The target is a DUF3718 domain-containing protein from Ferrimonas, possibly a single domain of it.

Target sequence: MKALLLGAIMALGCSTMAVAETRSIVAADDSMETRVCVQAATIPMRRFSKALRHNRLDYKIIGKHLRCNNEAVATFAARYNSDDRVANRLARYSNEEVRTKVKITELASLSGTLVISAN

Starting minibinder sequence: SAEERRREIRELARELRREGVPEDIIEAGLYIVDGLRDATASSVANYREEAENIVSEELTAEEIASLSPEALRTLRRFMREINELIDEVERRLQ

A model of the two together, with the target as the first chain:
């Protein structure tokens, strides 16, 4: 009986905060490069800058060289990171034109899994 | 001297902490100072860019507006001393 009451209470709570049906993020492997790609898609600039420093990386090195899901990391960040400053700073060093997103409806998907791999 | 300048930077960092400047901003500056010990011509250019971006991009406008005039003055000195250290290291690498 307590399990049913807890289930009911959790169901009400879960209904109100139920599935943040945002996209799930899965790293394709455990490499540092893939980890940086995940961070470029998911964390705000201040935390991203700190993470780069902890890995002894900088925006120039990764902006010039790192690719994520077959895109330059700057374009990848522009597509997925809600903090535009990450992509903007990475773009300074990209050899490719960073596409200005007008609409990136992939991020508007409330479900599904984004698998991220450094390439 | 570079040693004296590094000491001054660490003292300014302590003052920044006391004045409420976010710790990760202070750490960003100290990271540059530490990295300059083993800098190459390529890495020193990267450190200069990183130093320029600490105030211009990592601090938010809201955070800047919340800092006291004293904190802003101390931060300006902190960044100036870091830039002087970068200049000194760059000259030695020529």

All structures and binding effects described here are computed, and none has been measured.

The first variant makes three changes in the binder's third helix: S to E at position 42, E to W at position 49 and N to D at position 53. Predicted affinity increases. S42 has no lasting contact, whereas E42 forms salt bridges with target K60 and K64. W49 trades a salt bridge to target R92 and a hydrogen bond to target Y93 for packing against both. D53 adds salt bridges to target R89 and R92, while binder E57 loses its own to that pair. Added acids plausibly suit this basic surface, but no single change can be credited. This variant becomes the template, the best design so far and the basis for further changes.

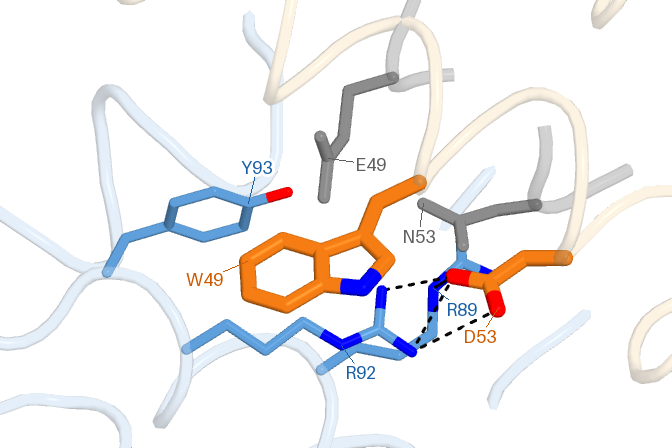
N to D at position 53 and E to W at position 49 near target R89, R92 and Y93, with old side chains in gray, new ones in orange and target residues in blue. In every panel, a dashed line is a polar contact in that particular model; only those that persist from model to model count as bonds in the text.

Changing I to F at position 25, in the second helix, sharply decreases predicted affinity. I25 packs against target R46, and with F25 the binder has no reliably modelled position on the target. The aromatic ring may be too bulky for this spot.

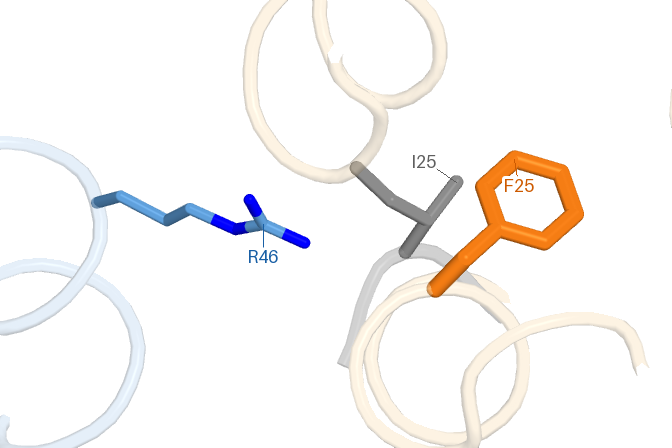
I to F at position 25, beside target R46.

With E to G at position 58, in the third helix, the variant is far inferior by the score. In the template, E58 packs against target M45, hydrogen bonds to S49, forms a salt bridge with R89 and makes a backbone hydrogen bond with R46. The variant yields no dependable complex, probably because glycine removes a carboxylate that links two target helices.

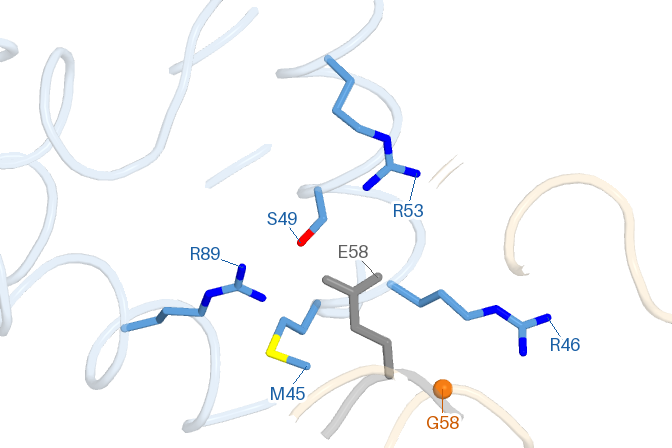
E to G at position 58, with target M45, R46, S49, R53 and R89.

The next variant combines I to V at position 25, Y to Q at position 31 and D to N at position 53. Predicted affinity decreases. The shorter V25 loses steady contact with target R46, and N53 no longer engages target R89 or R92. Q31, in the second helix, keeps the tyrosine's packing on target R53 and its hydrogen bond to the L57 backbone. The contacts thus point to position 25 or 53, without separating them.

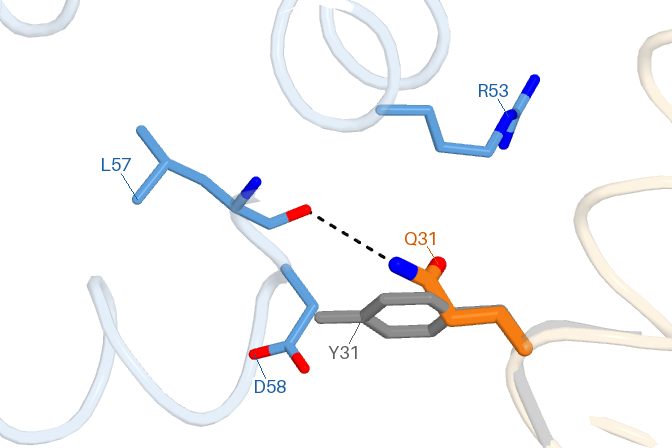
Y to Q at position 31 near target R53, L57 and D58, with the old binder superimposed on the new pose.

A change of E to Y at position 42 is inferior by the score. The salt bridges to target K60 and K64 give way to a backbone hydrogen bond with K60. A neutral ring presumably complements two lysines less well than an acid does.

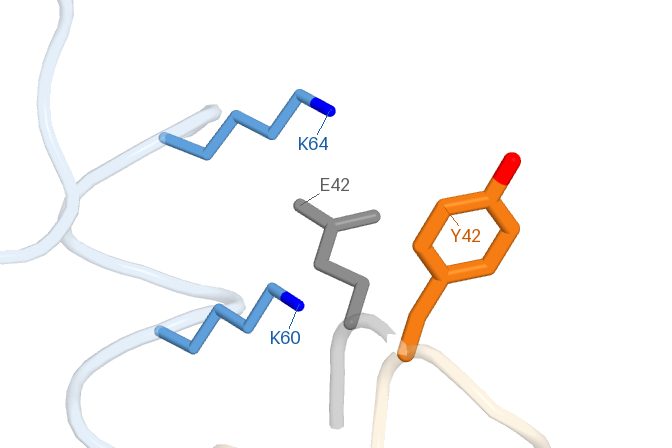
E to Y at position 42, with target K60 and K64.

Pairing Y to S at position 31 with E to G at position 58 greatly decreases predicted affinity. No convincing binding mode remains. Serine is probably too short to reproduce the contacts of Y31 with target R53 and L57, but G58 is already enough to disrupt the modelled complex, so the effect of S31 is unknown.

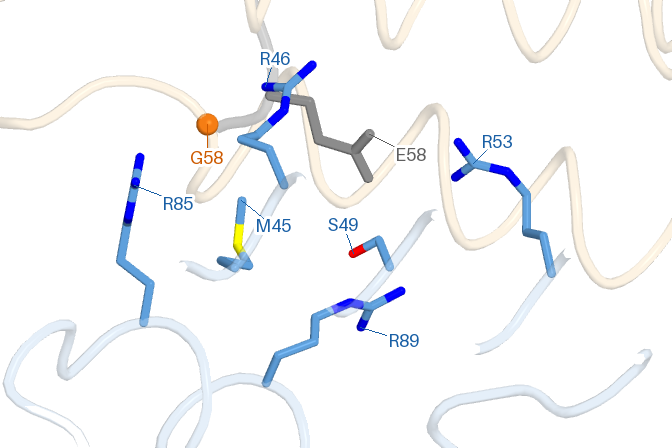
E to G at position 58, among target M45, R46, S49, R53, R85 and R89.

When N to Y at position 46 accompanies E to R at position 84, predicted affinity increases. Binder N46, in the third helix, packs against target K60 and Y93, and the larger tyrosine keeps both contacts while also reaching D58 in a target loop. Position 84, in the fifth helix, has no persistent contact with either side chain. The wider packing of Y46 is the likelier cause, although it is not tested alone. Both changes enter the template.

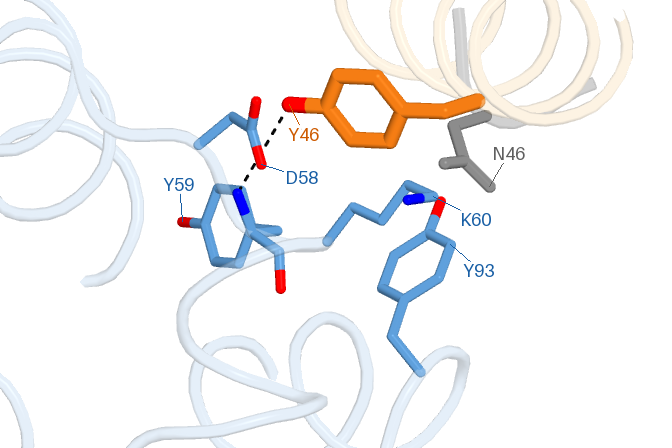
N to Y at position 46, with target D58, Y59, K60 and Y93.

The variant with P to M at position 22 and E to R at position 50 is far inferior by the score. Its placement on the target is uncertain. In the template, loop residue P22 only grazes target R46, while E50, in the third helix, forms a salt bridge with target R89. Charge reversal beside that arginine is a plausible cause, though losing the proline could also alter the loop.

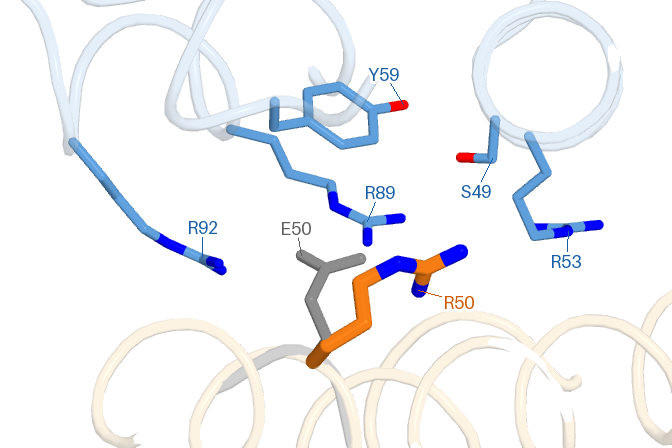
E to R at position 50 near target S49, R53, Y59, R89 and R92, with the variant overlaid on the earlier design's pose.

Together, I to V at position 25 and Y to F at position 46 decrease predicted affinity steeply. F46 packs against the same three target residues as the tyrosine, while V25 retains only marginal contact with target R46. Binder D24 and Y31 also lose their hydrogen bonds to target R53 and L57, respectively. The second helix appears to sit less well, but a role for the missing hydroxyl cannot be excluded.

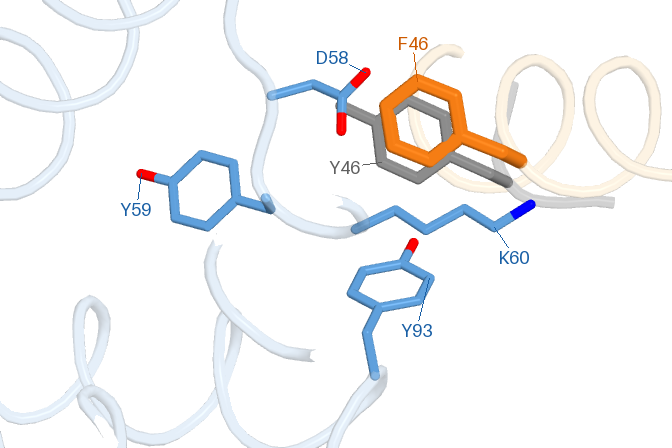
Y to F at position 46, with target D58, Y59, K60 and Y93.

Reverting W to E at position 49 leaves predicted affinity essentially unchanged. Packing against target R92 is exchanged for a hydrogen bond to target Y93, and the two interactions seem to be of similar value. The template keeps W49.

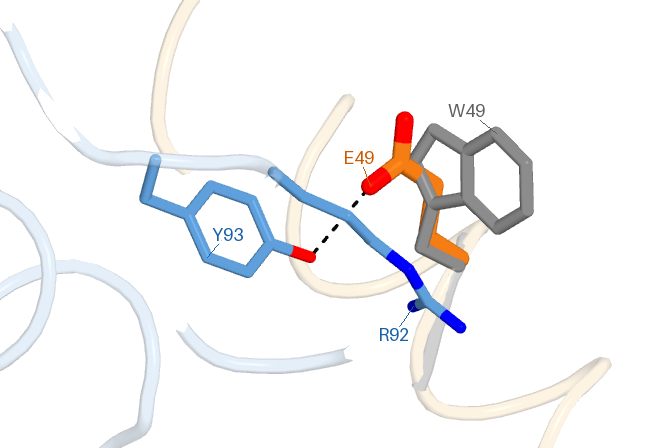
W to E at position 49, beside target R92 and Y93.

Three changes, A to W at position 28, D to E at position 53 and E to M at position 58, give a variant far inferior by the score. No trustworthy complex emerges. W28 puts a large ring where alanine lightly touches target R53, and E53 lengthens the acid facing target R89 and R92. M58 cannot form the glutamate's salt bridge, which fits the glycine result, although any of the three may contribute.

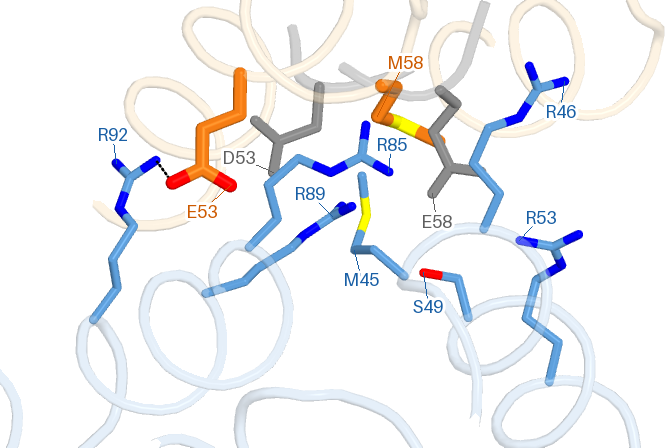
E to M at position 58 and D to E at position 53, with target M45, R46, S49, R53, R85, R89 and R92.

Predicted affinity decreases strongly with I to Y at position 25, E to Q at position 42 and Y to K at position 46. The binder has no well-defined pose. Y25 resembles the poorly tolerated phenylalanine, Q42 removes the charge paired with target K60 and K64, and K46 places a positive charge where the ring packs on K60. Their effects cannot be separated.

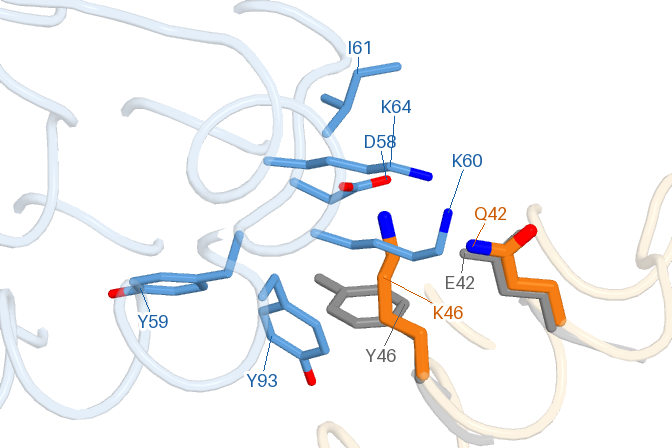
Y to K at position 46 and E to Q at position 42 near target D58, Y59, K60, I61, K64 and Y93, with the variant overlaid on the earlier design's pose.

Combining E to I at position 42 with E to K at position 58 is likewise far inferior by the score. The interface cannot be modelled with confidence. Isoleucine cannot pair with target K60 and K64, and a lysine at position 58 is expected to repel target R89.

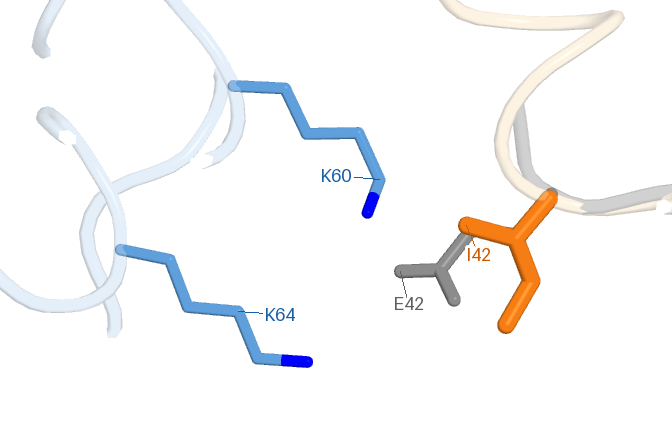
E to I at position 42 near target K60 and K64, with the variant placed on the earlier design's pose.

A single change of D to L at position 53 increases predicted affinity. Leucine gives up the salt bridges to target R89 and R92 and keeps only the packing on R89, so the contacts do not readily explain the gain. Leucine may cover the arginine's aliphatic stem well, and it generally favors a helix more than aspartate does. L53 is carried into the template.

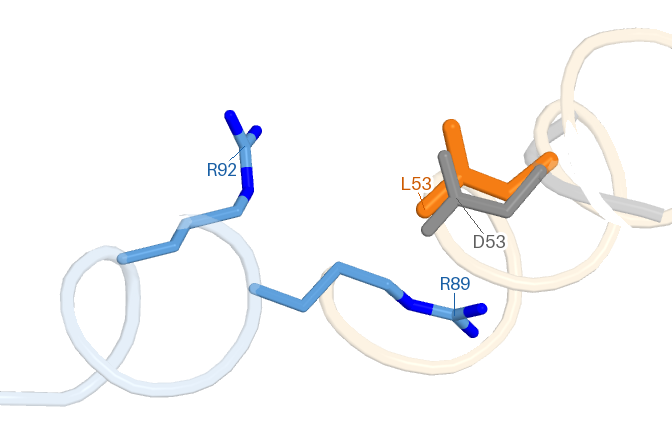
D to L at position 53, beside target R89 and R92.

With D to Q at position 24, E to Y at position 50 and E to Q at position 58, predicted affinity decreases sharply. No reliable pose is found. In the template, D24 of the second helix pairs with target R46, and E50 and E58 both pair with target R89. Glutamine and tyrosine can still hydrogen bond, so the loss of charge is a likely cause.

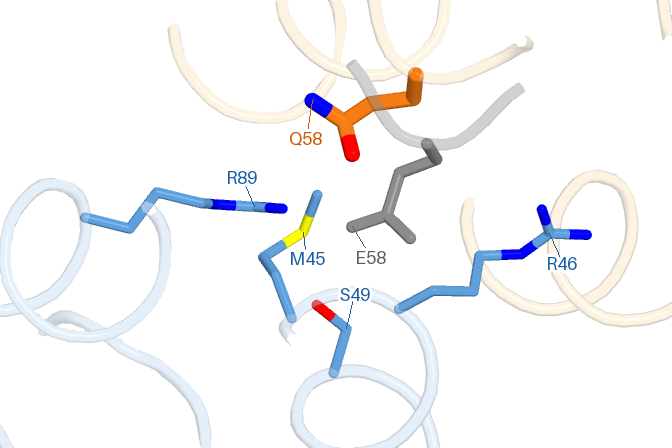
E to Q at position 58 near target M45, R46, S49 and R89, with the variant superimposed on the earlier design's pose.

The pair E to W at position 42 and E to T at position 63 is far inferior by the score. The binder's position is again unresolved. E42 only brushes target K60 and K64 in this template, whereas E63, in the fourth helix, forms a salt bridge with target R46. Losing that bridge, adding the bulk of tryptophan, or both could be responsible.

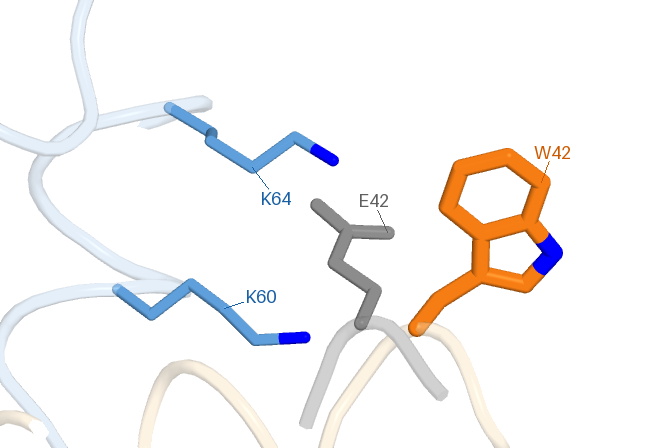
E to W at position 42 near target K60 and K64, with the variant overlaid on the earlier design's pose.

Another variant carries E to L at position 27, W to Y at position 49 and E to S at position 57, and its predicted affinity decreases. Y49 still packs on target R92. Position 27 stays in faint contact with target R53, as does position 57 with target M45 and R85. Binder Y46 loses a hydrogen bond that it makes to the target Y59 backbone in this template. These small differences explain little, though removing two acids may weaken attraction to the basic surface.

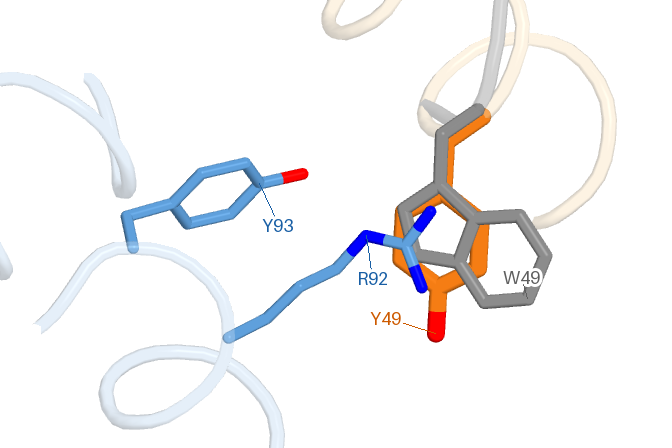
W to Y at position 49, with target R92 and Y93.

Restoring two starting residues, Y to N at position 46 and W to E at position 49, is far inferior by the score. N46 hydrogen bonds to target K60 but lacks the ring's packing on D58, K60 and Y93 and its bond to the Y59 backbone. E49 contacts target Y93 instead of R92, and binder Y31 loses contact with target R56 and L57. Since E49 alone makes little difference in the preceding template, the loss of Y46 is the more probable cause.

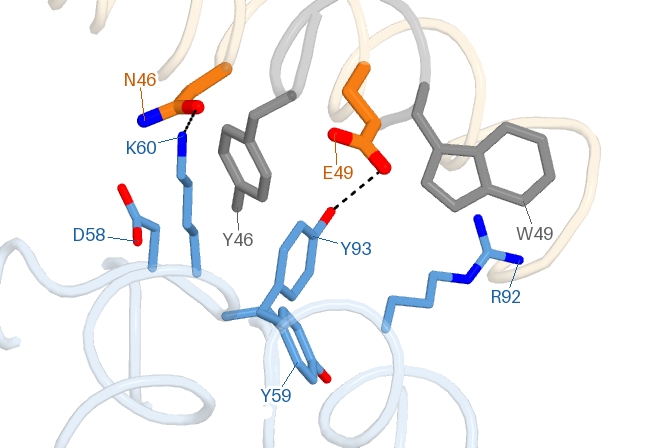
Y to N at position 46 and W to E at position 49, with target D58, Y59, K60, R92 and Y93.

Changing I to Y at position 25 and E to V at position 58 produces a large decrease in predicted affinity. The variant has no credible modelled complex. As in earlier variants, a ring may crowd target R46, and valine cannot make the glutamate's polar contacts with target S49 and R89.

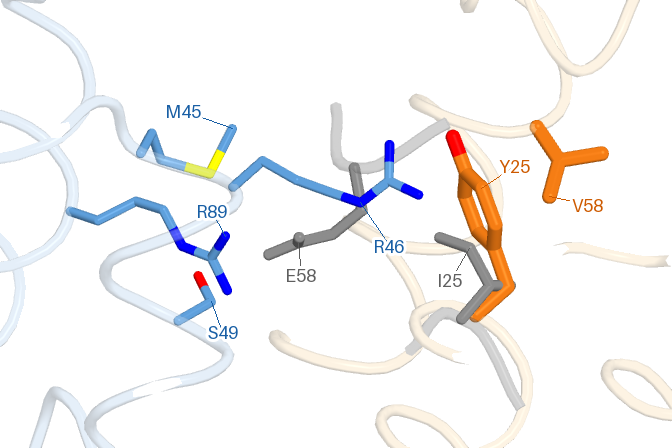
E to V at position 58 and I to Y at position 25 near target M45, R46, S49 and R89, with the variant placed on the earlier design's pose.

The best design overall is the template carrying E42, Y46, W49, L53 and R84. It is far superior to the starting design by the score, and its interface is predicted with confidence.

Final sequence: SAEERRREIRELARELRREGVPEDIIEAGLYIVDGLRDATAESVAYYRWEAELIVSEELTAEEIASLSPEALRTLRRFMREINRLIDEVERRLQ

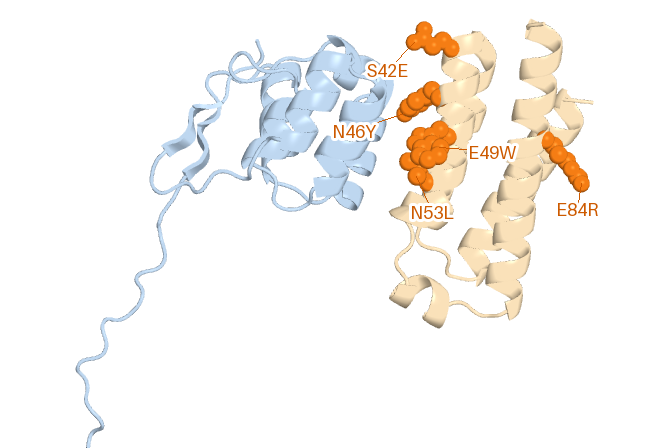
The whole final complex, with the target in pale blue, the binder in pale orange and side chains that differ from the start as orange spheres.

For this lysine- and arginine-rich surface, the predictions favor well-placed acids combined with close packing. The clearest preference is glutamate at binder position 58, linking target S49 and R89, since every variant that replaces it loses a reliable pose. Binder D24 and E63 pair with target R46, and E50 with R89, although these acids are changed only in combination. Glutamate is also preferred to tyrosine at position 42, near target K60 and K64, despite its light contact in the final model.

For packing, the predictions favor isoleucine at binder position 25 against target R46, tyrosine at 46 across target D58, K60 and Y93, and leucine at 53 against target R89, where it outperforms a salt-bridging aspartate. Binder Y31 contacts target R53, R56 and L57, but its contribution is not isolated, and position 49 accepts tryptophan or glutamate. The changes to avoid are aromatic rings at position 25, any loss of E58 and, on less direct evidence, valine at 25 and positive charges facing target K60 or R89.